Shaping a nanobody against an ABM domain-containing protein

A proline sits in a loop of this target, an ABM domain-containing protein from an Actinomycetes bacterium, offering a rigid, nonpolar ring beside helices rich in glutamate. That loop and those helices form the site for our binder, a nanobody of 123 residues. All structures here are model-generated, and their effects on binding are predicted rather than measured.

Target sequence: MTTLQASADGIDRLAEEAEAAIPVRLPGEKGILVIGDRQSGKGIAITFWEDEQAMRESEEAANKLRSEIAEGSGSEIVGVERFEVLVDQRG

Starting binder: QVQLVESGGGLVQAGGSLRLSCAASGSDSFLNVMGWYRQAPGKERELVAAILENGFAEYADSVKGRFTISRDNAKNTVYLQMNSLKPEDTAVYYCNFNELVRREGRIPAYSYWGKGTPVTVSS

Folding the sequences together gives this model.
Amino acid sequence: MTTLQASADGIDRLAEEAEAAIPVRLPGEKGILVIGDRQSGKGIAITFWEDEQAMRESEEAANKLRSEIAEGSGSEIVGVERFEVLVDQRG
Amino acid sequence: QVQLVESGGGLVQAGGSLRLSCAASGSDSFLNVMGWYRQAPGKERELVAAILENGFAEYADSVKGRFTISRDNAKNTVYLQMNSLKPEDTAVYYCNFNELVRREGRIPAYSYWGKGTPVTVSS
């Protein structure tokens, strides 16, 4: 999970940059969810991985990508954290 | 503009081995993923293996333990060592190069494909 702080119009650019990168799928990557609050400029990007090894082996590549997306959208990376998915119900 | 040059395909008996190579030129990426896909007649193209610059790889379940992907970053070349080949491995194998490139505050993605190299595994 990556937490970002952007300007008011930076959320749209964050979404555009994240969407543009989707075609480059990293080994073991299973998806991405990007959410944002346009009033605060806060964004959250959640990447999903087959397992912990894939996530950790891709950490250097993911760091490069996060930095480029933040720069391209005028955002600041506030935090990056790793979690295990406990419940995934999306309909 | 990235160009891909594939080699190493052909006809082989079941149980045999082949090694595919694909050299990429013209890339200016800050991040890329190289890989191999295959397509048998009447089927959709499917992932065989993909590899990061650091060597971490993903494989299709059908080839795990038999195929090994590797890369030489200095030459921008990816290899697929195919061992214990089976008739169901018969397909056209395509080199794939996916990259992200810096362009004035944006990171466009580009996907490139080789022309394909036929592999036939006879019983």

Numbering runs sequentially along each chain and follows no antibody scheme. At the start, the binder's CDR1 lies against the target's Leu26, Pro27 and the helix around Lys64. CDR2 covers target Pro27 and the stretch from Gln53 to Ser58, while CDR3 reaches target Glu16, Glu17, Val24 and Glu68. Each round makes substitutions in the binder and is compared with the parent, the best design so far.

Round 1 tries R102H/I107R. Binder Arg102 forms a salt bridge with target Glu68, while Ile107 rests on target Glu68 and Ile69 and hydrogen-bonds through its backbone to Glu17. The thing to know about this pair is that it is predicted to weaken the interaction. No reliable pose emerges, leaving no contacts to explain why. The parent stays.

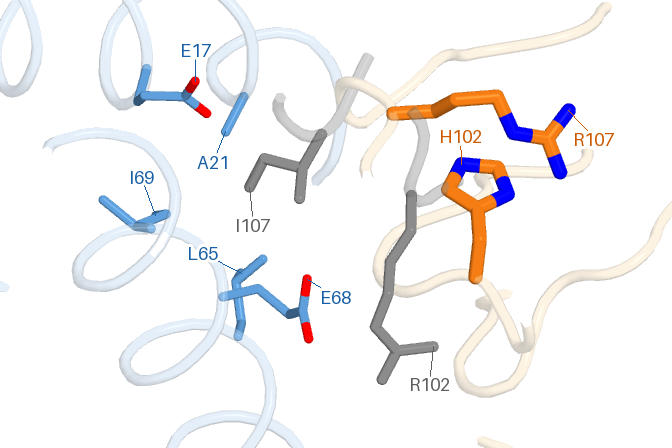
R102H/I107R near target Glu17, Glu68 and Ile69, with old side chains gray, new ones orange and target residues blue. Only one of the repeated predictions is pictured each time, with dashes for its possible hydrogen bonds; some don't hold up in repeat predictions, and the text doesn't count them.

Round 2 tries G105R/R106M. Binder Gly105 grazes target Glu17 and Gly72, and Arg106 pairs with target Glu16 and Glu17. With these substitutions introduced, predicted affinity rises. Arg105 finds no lasting partner, but Met106 lies against target Arg13, and binder Leu31 gains target Val24 and Leu65. The added packing may outweigh the lost salt bridges. This becomes the parent.

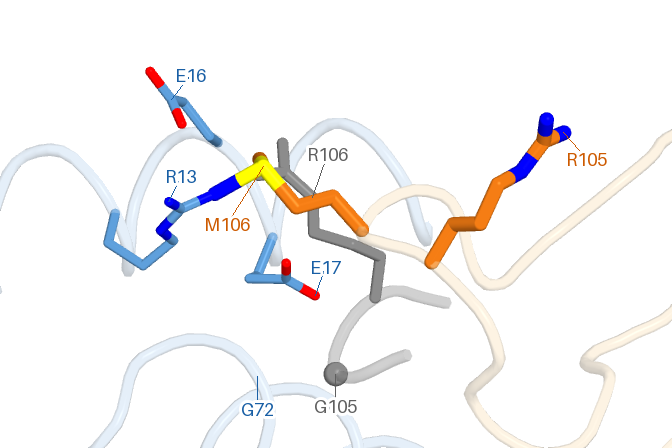
G105R/R106M near target Arg13, Glu16, Glu17 and Gly72.

Round 3 tries V33H/A57S. Binder Val33 rests on target Pro27, which Ala57 only brushes. If the binder undergoes this change, its complex is expected to form far less readily. The model cannot place it with confidence; perhaps histidine is too bulky and polar beside the proline. The parent is kept.

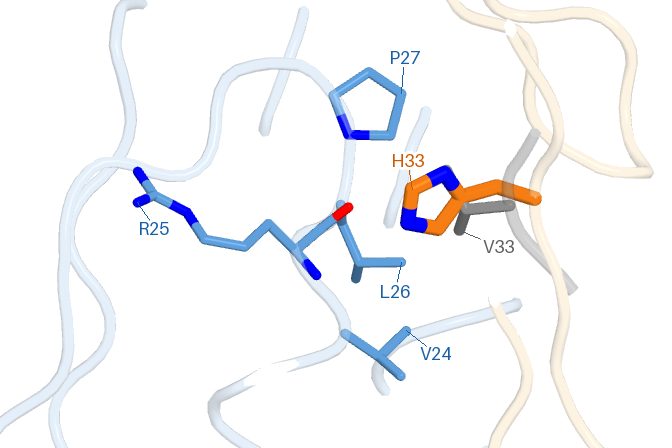
V33H beside the target loop from Val24 to Pro27.

Round 4 tries R105G/P108R. Binder Arg105 has no consistent contact, and Pro108 skims target Glu17 and Ala20. The computed call: far better. The restored Gly105 makes a backbone hydrogen bond to target Arg13, binder Glu53 gains a salt bridge to target Lys64, and Arg108 holds nothing steadily. Exchanging a proline and regaining a glycine may let CDR3 settle differently, though neither can be credited alone. Both carry forward.

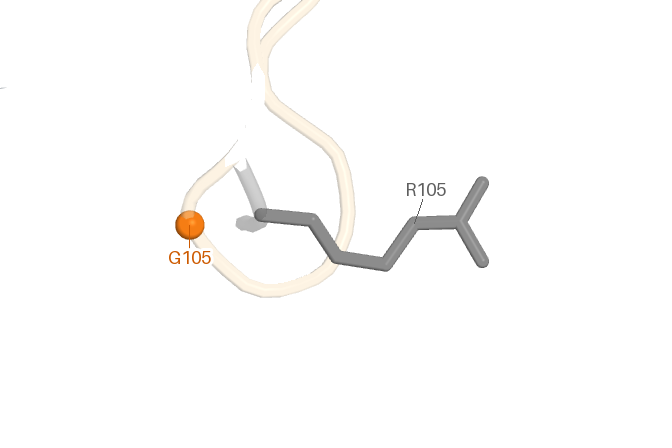
R105G, with no target residue near enough to be drawn.

Round 5 tries I51L/A57M/L100F. Binder Ile51 and Ala57 lie at the fringe of target Pro27, and Leu100 sits on target Ala21 and Val24. Edited this way, the binder is predicted to bind much less strongly. Leu51 and Met57 make no steady contact. Phe100 also reaches target Leu65, but binder Ile107 shifts from target Ala20 toward Glu68 and Ile69, suggesting that the ring displaces its neighbors. The parent stands.

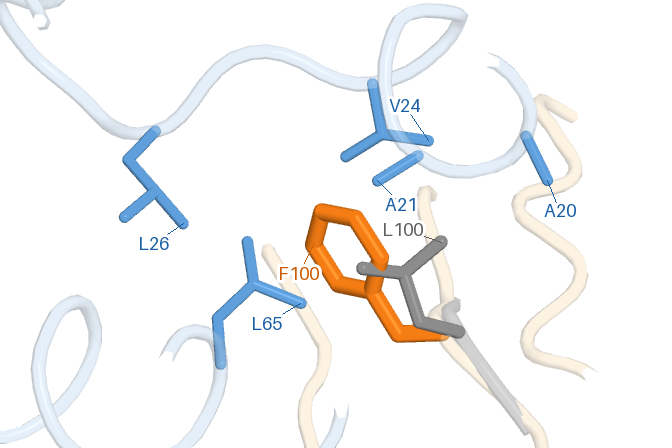
L100F among target Ala21, Val24 and Leu65.

Round 6 tries L52N/E58N. Binder Leu52 touches target Pro27 and Ser58. Binder Glu58 touches that proline too, pairs with target Arg25 and hydrogen-bonds to the backbone of Gly28. Applied together, the substitutions yield a modelled binder about equal to the parent. Both asparagines keep only the proline contact, while binder Asn54 trades its hydrogen bond to target Glu57 for one to Glu60. The salt bridge seems dispensable here, unless something offsets its loss. Neither substitution is kept.

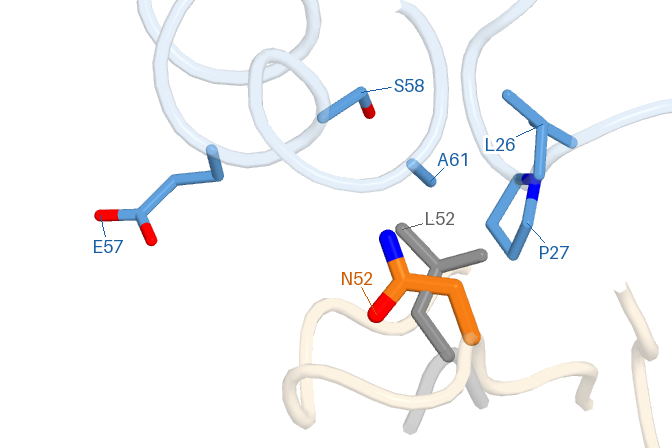
L52N near target Pro27, Ser58 and Ala61.

Round 7 tries L31F/N54R. Binder Leu31 lies on target Leu26 and Ala61, and Asn54 hydrogen-bonds to the backbone of target Glu57. This pair is predicted to weaken the interaction greatly. Phe31 adds target Val24 and Arg54 pairs with target Glu60, yet the backbone bond goes and binder Val33 leaves target Pro27. The larger side chains probably disturb the fit, and the parent remains.

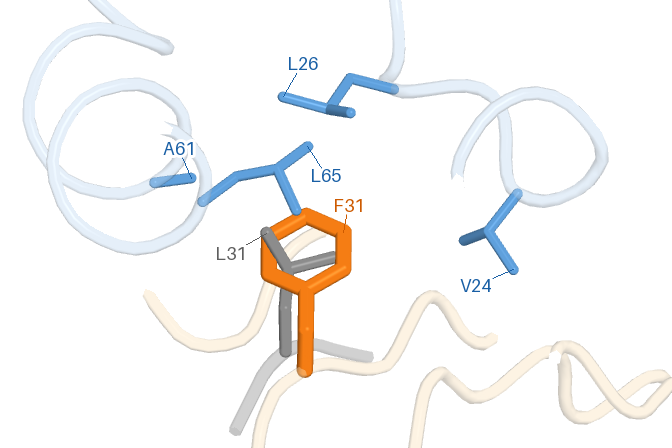
L31F among target Val24, Leu26, Ala61 and Leu65.

Round 8 tries F30D/L31N. Binder Phe30 covers target Leu65 and Glu68, next to Leu31 on target Leu26 and Ala61. With these introduced, predicted affinity falls steeply, and no dependable pose is found. Polar groups presumably cover these nonpolar surfaces poorly, and aspartate may repel target Glu68. The pair is dropped.

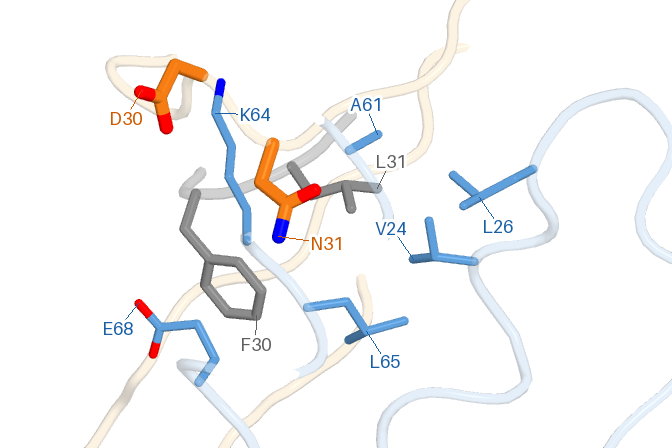
F30D/L31N facing target Leu26, Ala61, Leu65 and Glu68.

Round 9 tries F30L/A50V/I107S. Binder Phe30 lies on target Leu65 and Glu68, Ala50 grazes target Pro27, and Ile107 now rests on target Glu17, Ala20 and Ala21. After these changes, the complex is expected to form far less readily. Val50 meets the proline, but Leu30 loses target Leu65, and Ser107 leaves the alanines to hydrogen-bond with target Glu68. That bond probably cannot repay the lost nonpolar contact. The parent is unchanged.

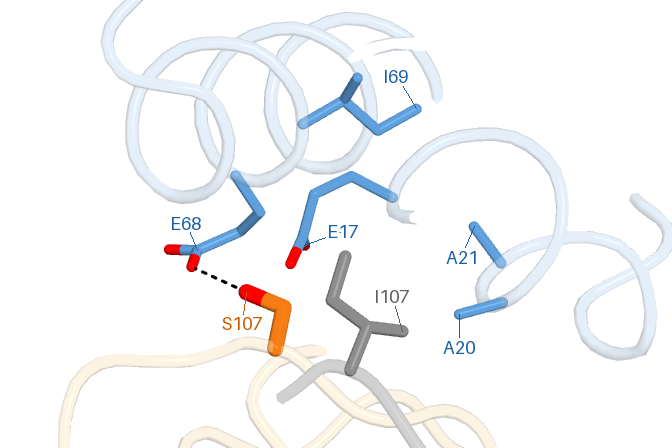
I107S between target Glu17, Ala20, Ala21 and Glu68.

Round 10 tries F30L/N98H/M106F. Binder Phe30 again starts on target Leu65 and Glu68, Asn98 touches target Val24, and Met106 now only skims target Arg13, Glu16 and Glu17. The computed call: far worse. His98 keeps the valine and Phe106 lies on the arginine. Leu30 gains a backbone hydrogen bond to target Lys64 but again misses Leu65, and binder Glu53 loses its salt bridge. The recurrence points to F30L without isolating it. We keep the parent.

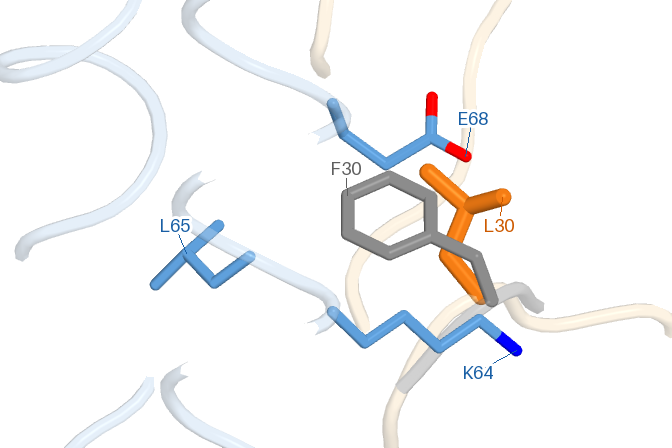
F30L beside target Lys64, Leu65 and Glu68.

Round 11 tries V33N/A50I/G105E. Binder Val33 contacts target Leu26 and Pro27, Ala50 brushes that proline, and the Gly105 backbone bonds to target Arg13. So edited, the binder is predicted to bind less strongly. Ile50 reaches the proline and Glu105 preserves the backbone bond, while Asn33 swaps its packing for a hydrogen bond to the backbone of target Arg25. This loop likely prefers nonpolar cover. Nothing carries forward.

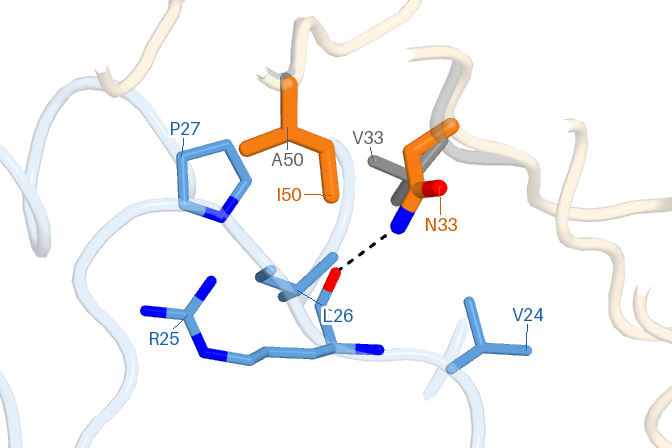
V33N/A50I along target Arg25, Leu26 and Pro27.

Round 12 tries L100A/M106G. Binder Leu100 sits on target Ala21 and Val24, and Met106 lightly touches target Arg13, Glu16 and Glu17. These substitutions yield a looser binder in the prediction. Ala100 hardly reaches the valine, Gly106 makes only glancing contact, and binder Asn98 loses the valine too. Trimming probably leaves that patch underfilled, and the parent stays.

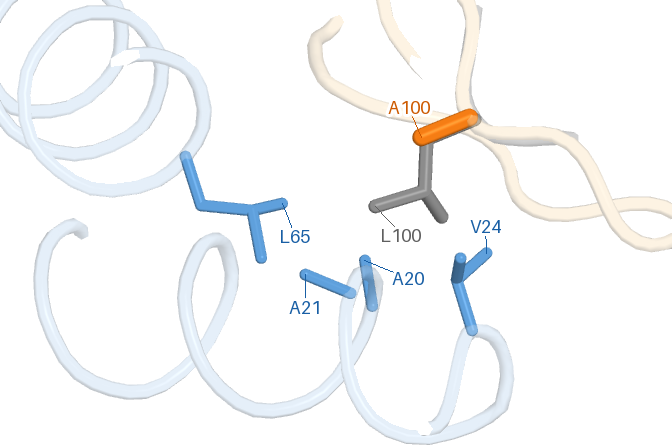
L100A near target Ala21 and Val24.

Round 13 tries F56E/M106P. Binder Phe56 spreads across target Pro27, Gln53, Ala54 and Glu57, while Met106 remains at the edge of target Arg13, Glu16 and Glu17. The thing to know here is that the modelled interaction weakens. Glu56 retains only the proline and Glu57, placing like charges together, and Pro106 just grazes target Glu17. Lost ring surface and repulsion are plausible causes. Both are discarded.

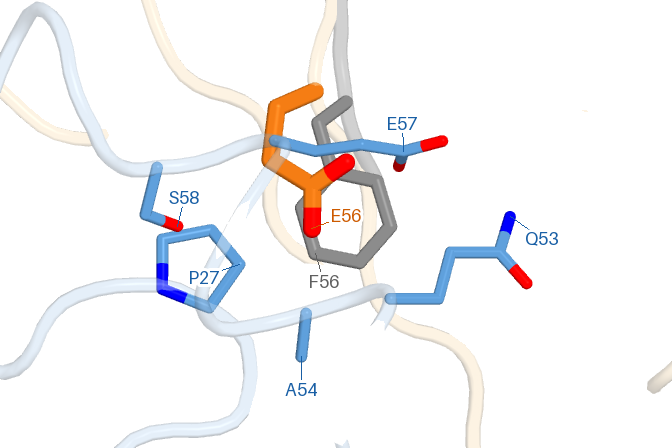
F56E near target Pro27, Gln53, Ala54 and Glu57.

Round 14 tries L100F/G105P/A109F. Binder Leu100 touches target Ala21 and Val24, Gly105 bonds to target Arg13, and Ala109 rests on target Pro23. With these introduced, computed affinity falls sharply. Phe100 adds target Leu65 and Phe109 adds target Val24, but Pro105 loses the backbone bond, and salt bridges to target Glu17, Arg25 and Lys64 disappear. Crowding and a stiffer loop may both contribute. The parent stands.

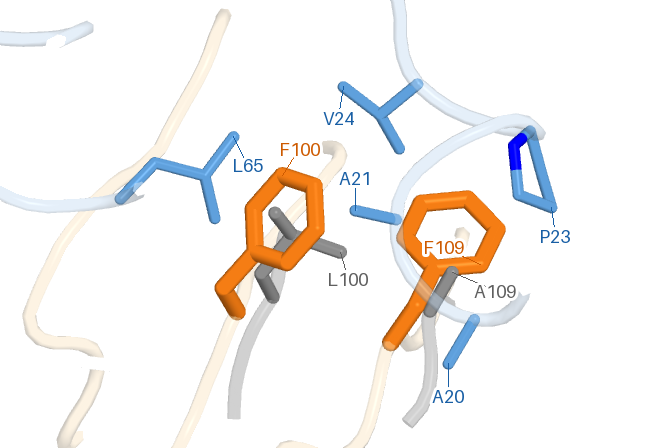
L100F/A109F around target Ala21, Pro23, Val24 and Leu65.

Round 15 tries L52F/G105L. Binder Leu52 contacts target Pro27 and Ser58, and Gly105 has its backbone bond to target Arg13. With this change, the complex is expected to form less readily. Phe52 keeps the proline and exchanges the serine for target Leu26 and Ala61, while Leu105 keeps the bond. The contacts offer no clear explanation. The parent is retained.

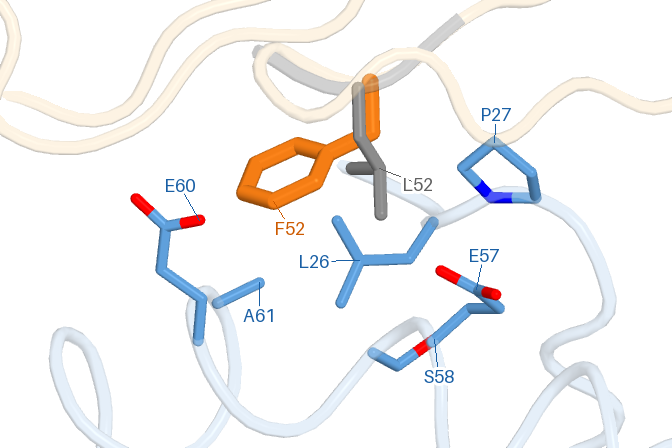
L52F among target Leu26, Pro27, Ser58 and Ala61.

Round 16 tries A57D/R102N. Binder Ala57 grazes target Pro27. Binder Arg102 pairs with target Glu17 and Glu68 and bonds to the latter's backbone, but lies near the like charge of Arg13. The computed call: no real difference. Asp57 stays peripheral, and Asn102 hydrogen-bonds to target Glu68. Relief from repulsion may balance the lost salt bridges. The parent stays.

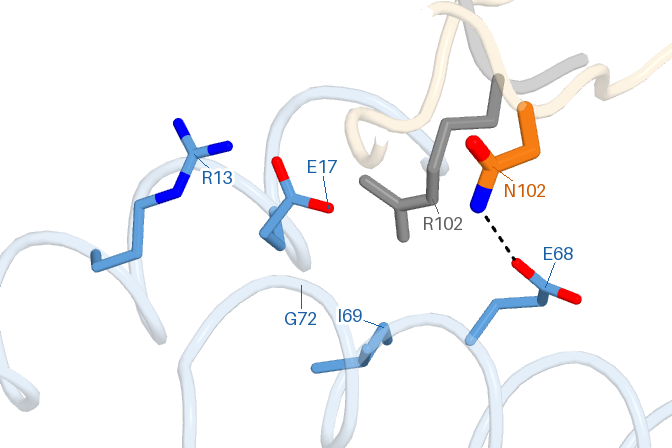
R102N near target Arg13, Glu17 and Glu68.

Round 17 tries L52N/N54D/M106R. Binder Leu52 touches target Pro27 and Ser58, Asn54 bonds to the backbone of target Glu57, and Met106 skims target Arg13, Glu16 and Glu17. Edited this way, the binder is predicted to bind more strongly. Asn52 keeps the proline and hydrogen-bonds to target Ser58, while Asp54 bonds to the backbone of target Glu59, Glu60 and Ala61. Arg106 lies on target Arg13 and pairs with Glu16. Backbone NH groups suit a carboxylate, which may outweigh the nearby charge of target Glu60, though no substitution is isolated. All three enter the parent.

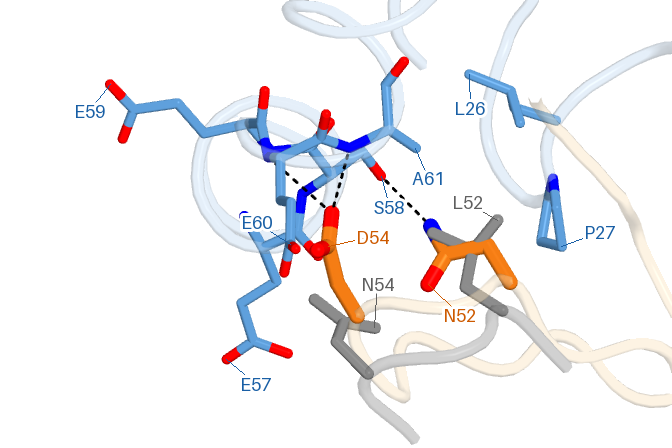
L52N/N54D beside target Pro27 and the stretch from Glu57 to Ala61.

Round 18 tries N52R/A109V. Binder Asn52 touches target Pro27 and bonds to Ser58, and Ala109 rests on target Pro23. The pair yields a much looser binder in the prediction. Arg52 adds target Leu26 and bonds to the backbone of Pro27 and Glu57, and Val109 adds target Val24. However, binder Phe30 loses target Leu65 and Val33 loses target Val24, so the extra bulk may unseat other residues. The parent is kept.

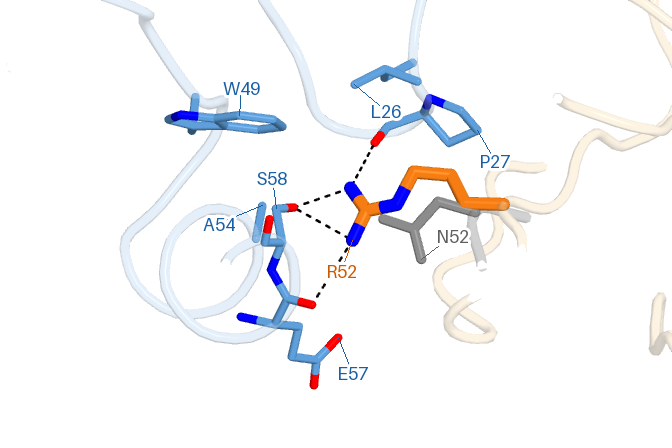
N52R among target Leu26, Pro27, Glu57 and Ser58.

Round 19 tries F30W/A57G/L100V. Binder Phe30 covers target Leu65 and Glu68, Ala57 brushes target Pro27, and Leu100 spans target Ala21 and Val24. This set is predicted to weaken the interaction. Trp30 adds target Lys64, but Gly57 has no steady contact, Val100 loses target Ala21, and binder Asp54 loses its bond to target Glu59. Valine may be too short, and CDR2 appears to loosen. The parent remains.

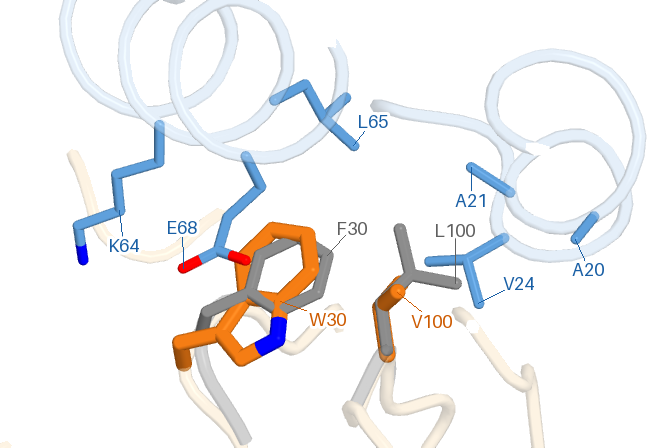
F30W/L100V near target Ala21, Val24, Lys64, Leu65 and Glu68.

The best design is the one from round 17, with a confidently modelled interface and far better predicted binding than the start. Its net substitutions are L52N/N54D/P108R, since positions 105 and 106 return to their original residues.

Final binder: QVQLVESGGGLVQAGGSLRLSCAASGSDSFLNVMGWYRQAPGKERELVAAINEDGFAEYADSVKGRFTISRDNAKNTVYLQMNSLKPEDTAVYYCNFNELVRREGRIRAYSYWGKGTPVTVSS

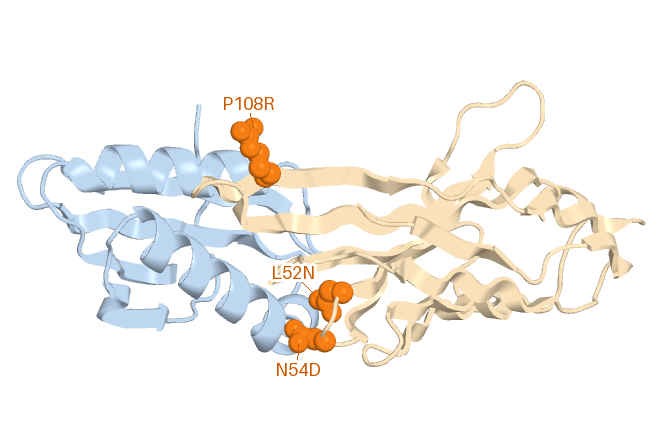
The whole final complex, with the target pale blue, the binder pale orange and side chains that differ from the start as orange spheres.

What does this target want? Substitutions always come in groups here, so single-position lessons are inferences. The predictions favor closely fitted nonpolar cover: binder Phe30 on target Leu65, Leu31 on target Leu26 and Ala61, Val33 and Phe56 around target Pro27, Leu100 on target Ala21 and Val24, Ile107 on target Ala20 and Ala21, and a small Ala109 on target Pro23.

Around that cover, they favor short polar side chains at binder positions 52 and 54, facing target Ser58 and the backbone just beyond it, and a flexible CDR3 with Gly105 and with arginine replacing Pro108. Salt bridges seem more negotiable, since designs lacking binder Glu58 or Arg102 hold level, and both methionine and arginine at binder position 106 appear in improved designs.

The predictions disfavor polar replacements in the nonpolar cover, shrinking binder positions 30 or 100, an acid at position 56, and extra bulk at positions 31, 52, 100 or 109. A larger side chain often touches more of this target while the design as a whole is predicted to bind less well.